Substitutions in a nanobody modelled against a bacterial GIY-YIG domain

The target was a bacterial GIY-YIG domain-containing protein, with this sequence: MFTVYVLKSLKNEKRYIGYTSKKLDIRLAEHNSGNSSWTRNNGPFQFVYQEEYQTKTEAIKREKFLKSGQGRKFLDQILKK

The starting nanobody was: QVQLQESGGGLVQAGGSLRLSCAGSGRIDSSFILAWFRQAPGKEREFVSSISWSGRTIVYRDSVKGRFTIARDNAANAVYLQMNSLKPEDTAVYYCAAQDFDRVKTYWGQGTQVTVSS

Computed backbone of the complex, before any changes:
């Protein structure tokens, strides 16, 4: 089971799009731990959207779509920005 | 390459129900999310609902949650929108969409008019 997820920075409203095979609460805690310069500079984060997929390949392809211009427009609509 | 055809629109009284259908032709597989959007005159096209290939991920616009139900039939290349407790603000042209995340492309139907009278 793979989850494609969208985070929003509580600091600056930036979005992060990723995928994980981990439980989402664990993955969020990793992002909020500040282990990278990006997460330190832009955290803390909250989850705002998710989709579940059976395969890693599906998750990678959907992540790529959500990072595209079409995906951004879709996310804007469902997140009411 | 993918073509979508909506049907089931019409005129209905407030509080009534309609069921929209969308028939797809061409290859629609597990790399697709199917969705419904709508557009009222003078407004931008807005998201209504989406459903993944497996049916595991379903999303509704907040204003239709609890009133509308999306479903898909993969064998028939079809997606449906059951619309209950219709309100005048639901009046719009409803569009079926197929998001192909393998090719990074969205296919659109031509739309079906839904008119809800008070």
């Amino acid at each position: 089971m793979f989850t494609v997820y969208v985070l929003k920075s509580l600091k600056n409203e930036k979005r992060y799009i990723g995928y994980t095979s981990k439980k989402l609460d664990i993955r969020l805690a990793e992002h909020n731990s500040g282990n990278s310069s990006w997460t330190r500079n832009n955290g803390p984060f909250q989850f705002v959207y998710q989709e579940e997929y059976q395969t890693k390949t599906e998750a990678i392809k959907r992540e790529k779509f959500l990072k595209s211009g079409q995906g951004r427009k879709f996310l804007d609509q469902i997140l009411k920005k | 390459q993918v073509q979508l055809q909506e049907s089931g629109g019409g005129l209905v009284q407030a509080g009534g129900s309609l069921r929209l259908s969308c028939a797809g032709s061409g290859r629609i597989d597990s790399s697709f999310i199917l969705a419904w959007f709508r557009q009222a005159p003078g407004k931008e096209r807005e998201f209504v609902s989406s459903i993944s290939w497996s049916g595991r991920t379903i999303v509704y616009r907040d204003s239709v949650k609890g009133r509308f139900t999306i479903a898909r039939d993969n064998a028939a290349n079809a997606v449906y929108l059951q619309m209950n407790s219709l309100k005048p603000e639901d009046t719009a042209v409803y569009y079926c969409a197929a998001q192909d995340f393998d090719r990074v492309k969205t296919y659109w139907g031509q739309g079906t008019q839904v008119t809800v009278s008070s």

The site was largely helical, running from Thr57 to Ile78 of the target, with a strand alongside carrying Tyr49 to Tyr53. The nanobody's CDR3 lay across the helices: its Phe101 rested among the target's Tyr53, Lys61, Arg62 and Phe65, and its Asp102 formed a salt bridge with Lys61. CDR2 met the strand, while framework Phe47 covered the target's Phe74, Gln77 and Ile78. Numbering is sequential along each chain, with no antibody scheme applied.

All structures here were predicted, and each effect reflects how the prediction model rated the interface, with nothing measured. Each mutant was built on, and compared with, the best design so far, called the baseline.

The first mutant, S30F/I33T/S50F, ranked lower than the start. In CDR1, Ile33 had leaned on the target's Arg62 and Ser30 had grazed its Glu58, while Ser50 in CDR2 just reached the target's Phe74. The mutant could not be docked reliably. Two new rings may have crowded the interface, but no single substitution could be blamed.

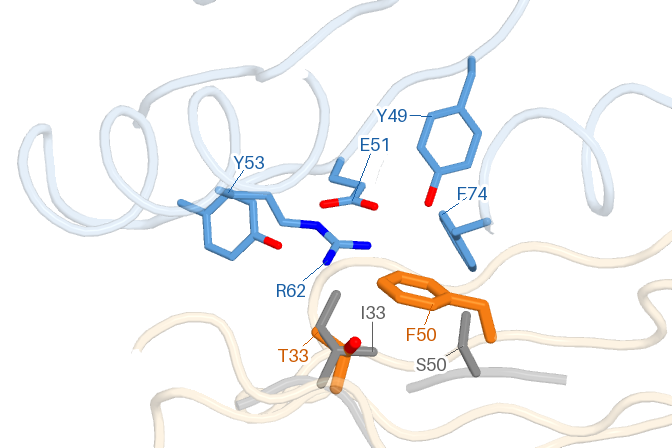
S50F and I33T near the target's Glu51, Arg62 and Phe74, with old side chains gray, new ones orange and target residues blue. Each close-up shows one of several predicted models, with close polar atoms joined by dashes; only those that persist from model to model count as bonds in the text.

S30D alone was predicted to impair binding. It left the pose uncertain, but a carboxylate in place of a serine next to the target's Glu58 would plausibly be repelled.

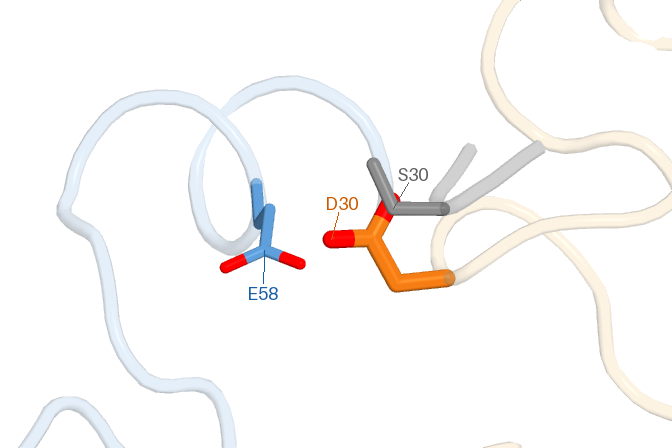
S30D beside the target's Glu58.

I33D gave a poorer predicted binder, also without a dependable pose. Aspartate might seem a natural partner for the target's Arg62, but the target's Glu51 was nearby too, and sheltering a charge where isoleucine had sat may have cost more than it returned.

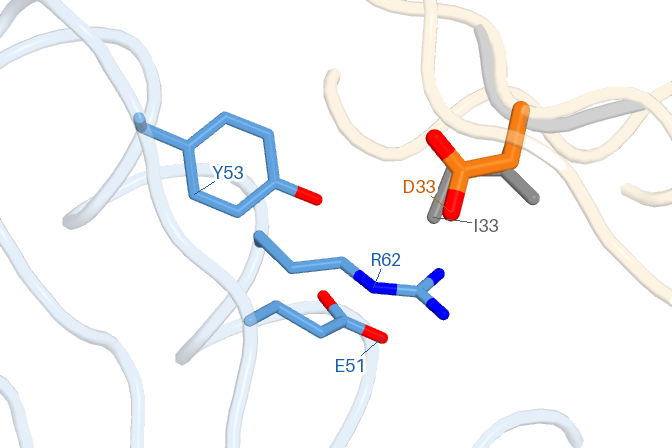
I33D laid onto the baseline pose, with the target's Glu51, Tyr53 and Arg62.

With R56D/D100S, the modelled interaction got weaker. Both original residues were marginal, Arg56 of CDR2 brushing the target's Met1 and Gln54, and Asp100 of CDR3 its Phe65. Such slight contacts did not explain the loss, and the mutant had no settled pose to inspect.

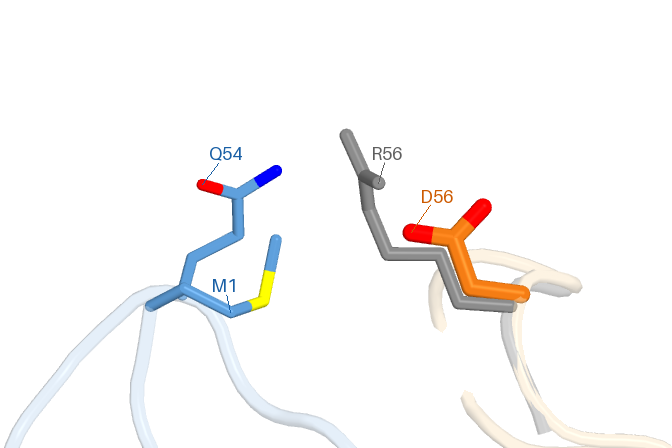
R56D laid onto the baseline pose, with the target's Met1 and Gln54.

I33L/D100G ranked lower and likewise could not be placed with confidence. Leucine moved the branch point of the side chain facing the target's Arg62, and glycine could have loosened CDR3; either might have been responsible.

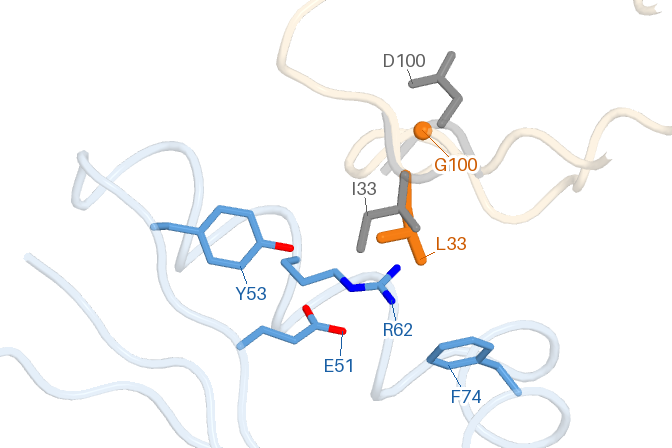
I33L and D100G laid onto the baseline pose, with the target's Tyr53, Arg62 and Phe74.

S31Y/V104L was predicted to improve binding greatly and became the baseline. In CDR1, Ser31 had hardly reached the target's Lys61, whereas Tyr31 lay against its Thr57, Glu58 and Lys61, whose aliphatic portions can support a ring. In CDR3, Leu104 kept valine's contact with the target's Phe65 and the backbone hydrogen bond to Gln70. The nanobody's Phe101 also gained contact with Glu58. Tyrosine made the more visible difference, though the two substitutions were not separated.

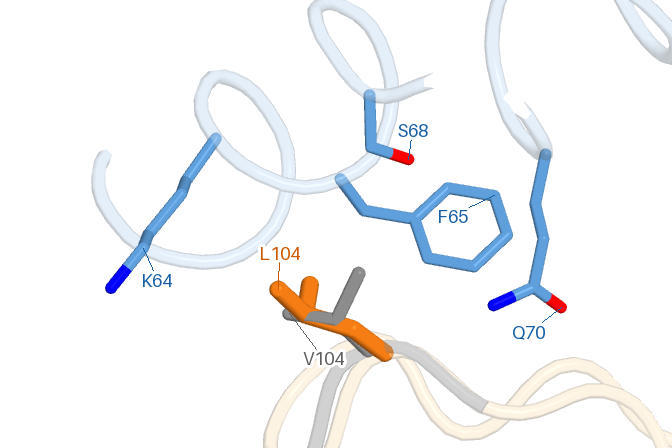
V104L among the target's Lys64, Phe65, Ser68 and Gln70.

Y31F/D102G/L104Y weakened the modelled interaction. Phe31 retained tyrosine's partners, and Tyr104 spread over the target's Lys64, Phe65 and Ser68, but Gly102 gave up the salt bridge to its Lys61. Losing that charge pair was a plausible cause, and the broader contact at 104 did not rescue the combination.

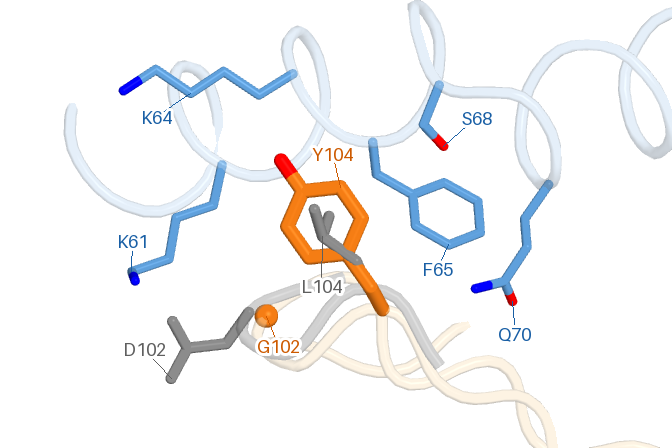
L104Y and D102G with the target's Lys61, Lys64, Phe65 and Ser68.

Y31N/L104T was also a poorer predicted binder. Asn31 only skimmed the target's Glu58 and Lys61, while Thr104 kept the contacts with its Phe65 and Gln70. This fitted a benefit from the ring at 31, although a smaller, more polar residue against Phe65 may have contributed to the loss.

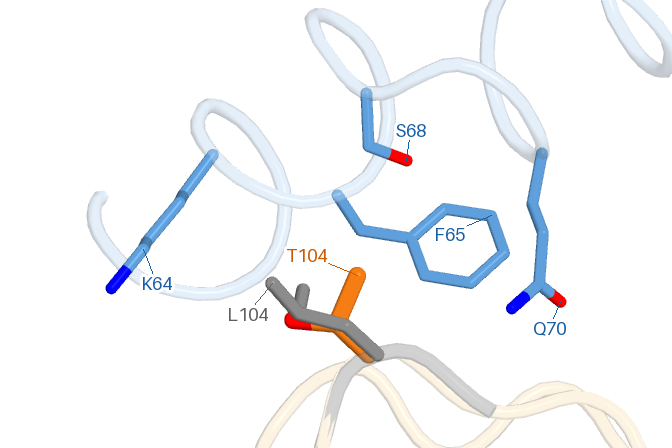
L104T beside the target's Phe65 and Gln70.

F101W ranked far lower. Tryptophan touched the same target residues as phenylalanine: Tyr53, Glu58, Lys61, Arg62 and Phe65. Across the interface, however, the nanobody's Phe47 lost its backbone hydrogen bond to the target's Gln77. In this background the larger ring may have shifted how the whole nanobody sat.

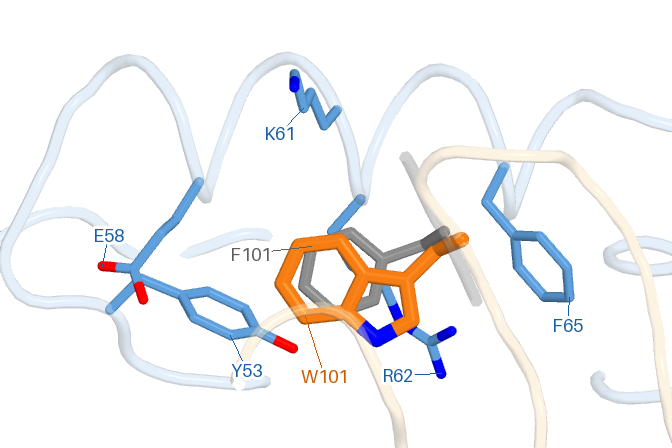
F101W among the target's Tyr53, Glu58, Lys61, Arg62 and Phe65.

S30Y/R56W was predicted to be damaging. Trp56 made real contact with the target's Met1, Glu52, Tyr53 and Gln54, where arginine had been peripheral. Tyr30, though, lost a hydrogen bond that Ser30 made to the target's Glu58 in this baseline. Covering more of the target's edge was not enough to favor the pair.

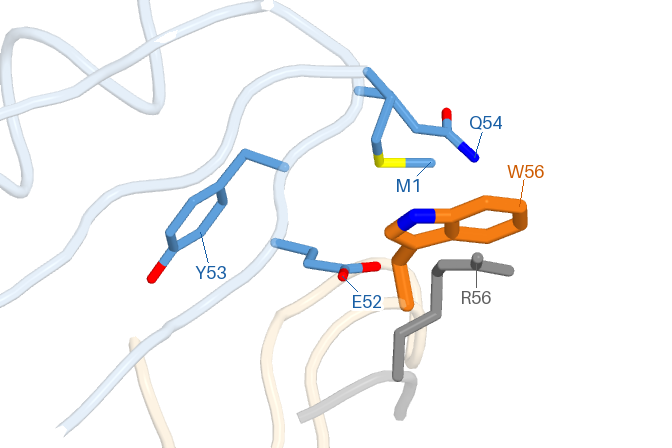
R56W against the target's Met1, Glu52, Tyr53 and Gln54.

The modelled interaction became much weaker with S50W/T57R/Q99I, and no trustworthy pose emerged. The nanobody's Thr57 had touched the target's Glu51 and hydrogen-bonded to the Glu52 backbone. Its Gln99 had hydrogen-bonded to the target's Arg62, which an isoleucine side chain cannot do. Those anchors were put at risk just as tryptophan added bulk near the target's Phe74.

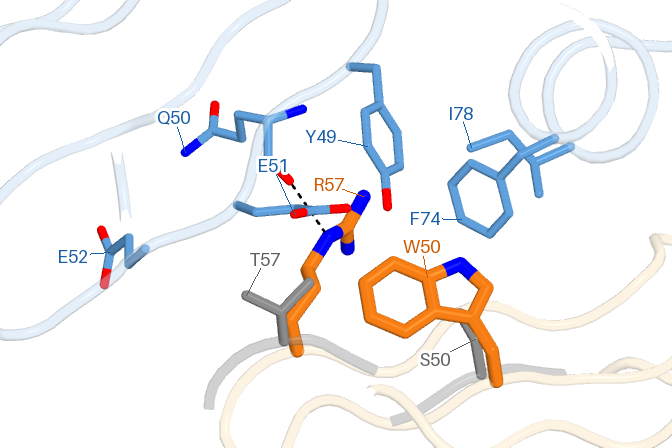
T57R and S50W near the target's Tyr49, Glu51, Glu52 and Phe74.

R56I/T57N/F101W ranked higher and was carried forward. Ile56 remained at the fringe near the target's Glu52, Asn57 preserved threonine's contacts with the strand, and Trp101 had the same neighbors as phenylalanine. The nanobody's Leu104 gained contact with the target's Ser68, while backbone hydrogen bonds from Leu104 and Thr106 to Gln70 disappeared, as did the bond from Ser30 to Glu58. These contacts did not account for the gain. Since F101W alone had been strongly unfavorable, the CDR2 substitutions perhaps altered the seating enough to accommodate it.

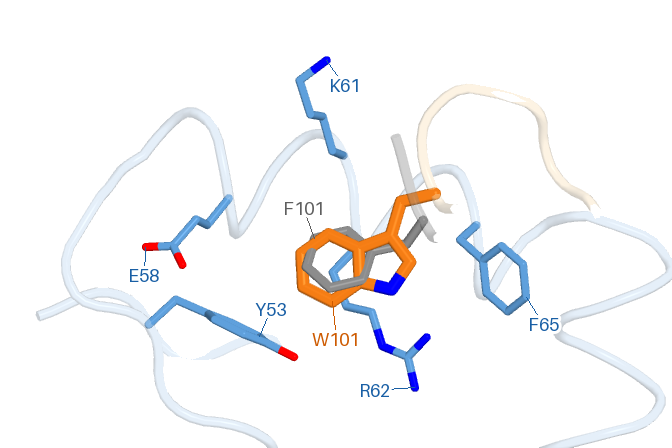
F101W with the target's Tyr53, Glu58, Lys61, Arg62 and Phe65.

S30T/S50K/T106S was a much poorer predicted binder, with no convincing pose. Thr106 in CDR3 had hydrogen-bonded to the target's Gln70, which serine could in principle still do. Lys50 seemed the likelier problem, bringing a long, charged chain near the target's Phe74 and Arg62. Every mutant that enlarged Ser50 had ranked lower, though always with other substitutions present.

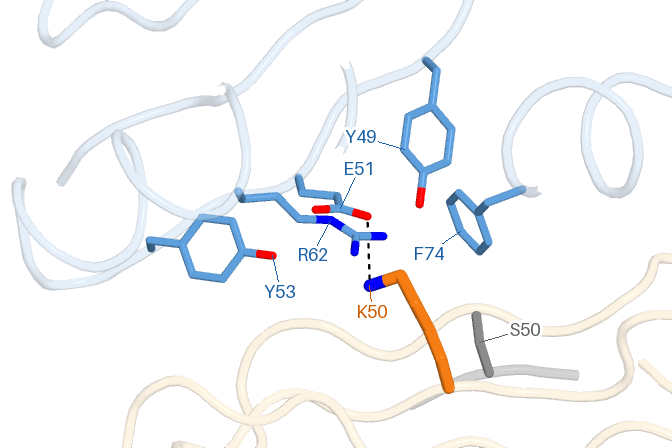
S50K near the target's Glu51, Arg62 and Phe74.

I33V/W101F was predicted to be tolerated, ranking about level, and the baseline stayed. Val33 rested on the target's Arg62, which Ile33 by now only grazed, and Phe101 kept tryptophan's partners. The nanobody's backbone hydrogen bonds to Gln70 returned as Leu104 left Ser68. Tryptophan thus appeared dispensable, at least alongside Val33.

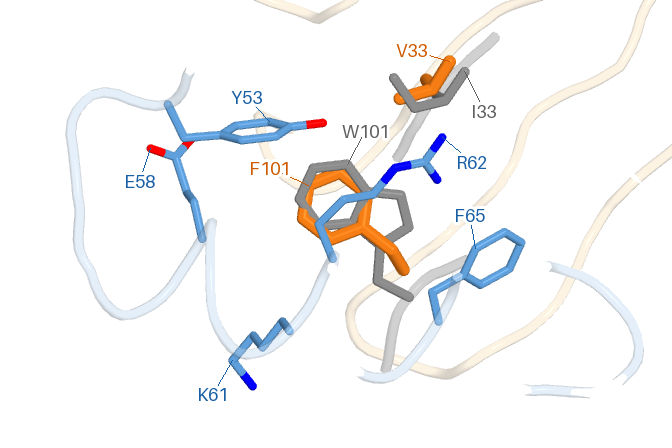
W101F and I33V with the target's Tyr53, Lys61, Arg62 and Phe65.

I56P was predicted to impair binding severely. Proline sat closer against the target's Glu52, and Leu104 regained its backbone bond to Gln70, but the nanobody's Tyr31, Phe47 and Leu104 lost contact with the target's Thr57, Phe74 and Lys64, respectively. Such scattered losses suggested that constraining the CDR2 backbone had disturbed the overall fit.

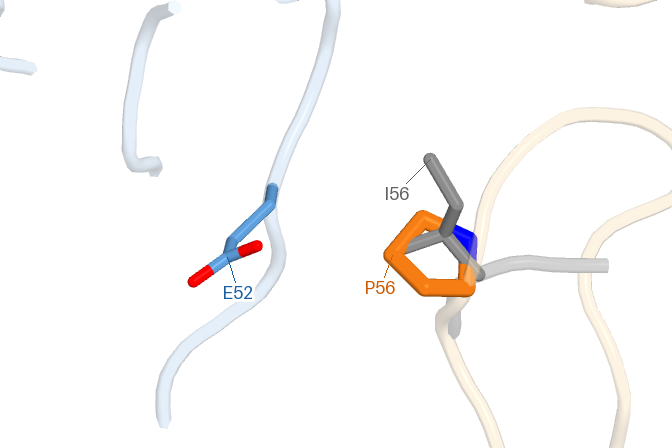
I56P beside the target's Glu52.

I33T was predicted to be advantageous and became the baseline. Where isoleucine had only brushed the target's Tyr53 and Arg62, threonine hydrogen-bonded to Arg62. It probably suited the position by keeping the beta-branched shape of isoleucine and valine, which leucine and aspartate lack, while adding an uncharged polar group. Its benefit here showed why the first mutant's result could not be assigned to each of its substitutions.

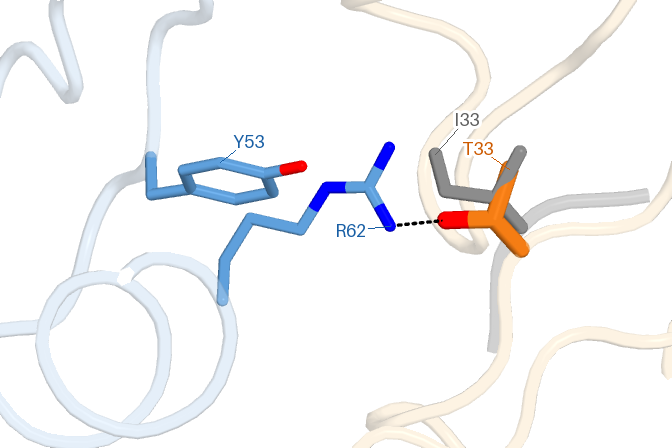
I33T with the target's Tyr53 and Arg62.

The best design overall carried S31Y/I33T/R56I/T57N/F101W/V104L, ranked far higher than the start and had a confidently predicted interface: QVQLQESGGGLVQAGGSLRLSCAGSGRIDSYFTLAWFRQAPGKEREFVSSISWSGINIVYRDSVKGRFTIARDNAANAVYLQMNSLKPEDTAVYYCAAQDWDRLKTYWGQGTQVTVSS

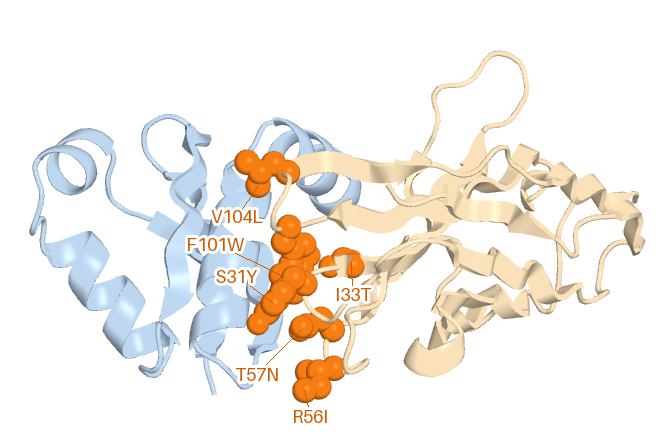
The final complex, with the target pale blue, the nanobody pale orange and side chains that differ from the start as orange spheres.

Against this target, the predictions favored aromatic and aliphatic side chains over the helices, with a few well-placed polar partners. On the nanobody, that meant a ring at 31 over the target's Thr57, Glu58 and Lys61, another at 101 between its Tyr53 and Phe65, and leucine at 104 against Phe65. Whether tryptophan suited 101 depended on the other substitutions. The target's Arg62 took neutral hydrogen-bonding partners, Thr33 and Gln99, and its Lys61 paired with Asp102. A small polar residue at 57 held the target's strand, and Thr106 met its Gln70. Arg45, Phe47 and Val59 completed the interface around the target's Tyr49, Phe74, Gln77 and Ile78, but were never varied.

The predictions disfavored aspartate at 30 or 33 and proline at 56. Less certainly, because these came only in combinations, they argued against bulk at 30 or 50 and against removing Asp100 or Asp102.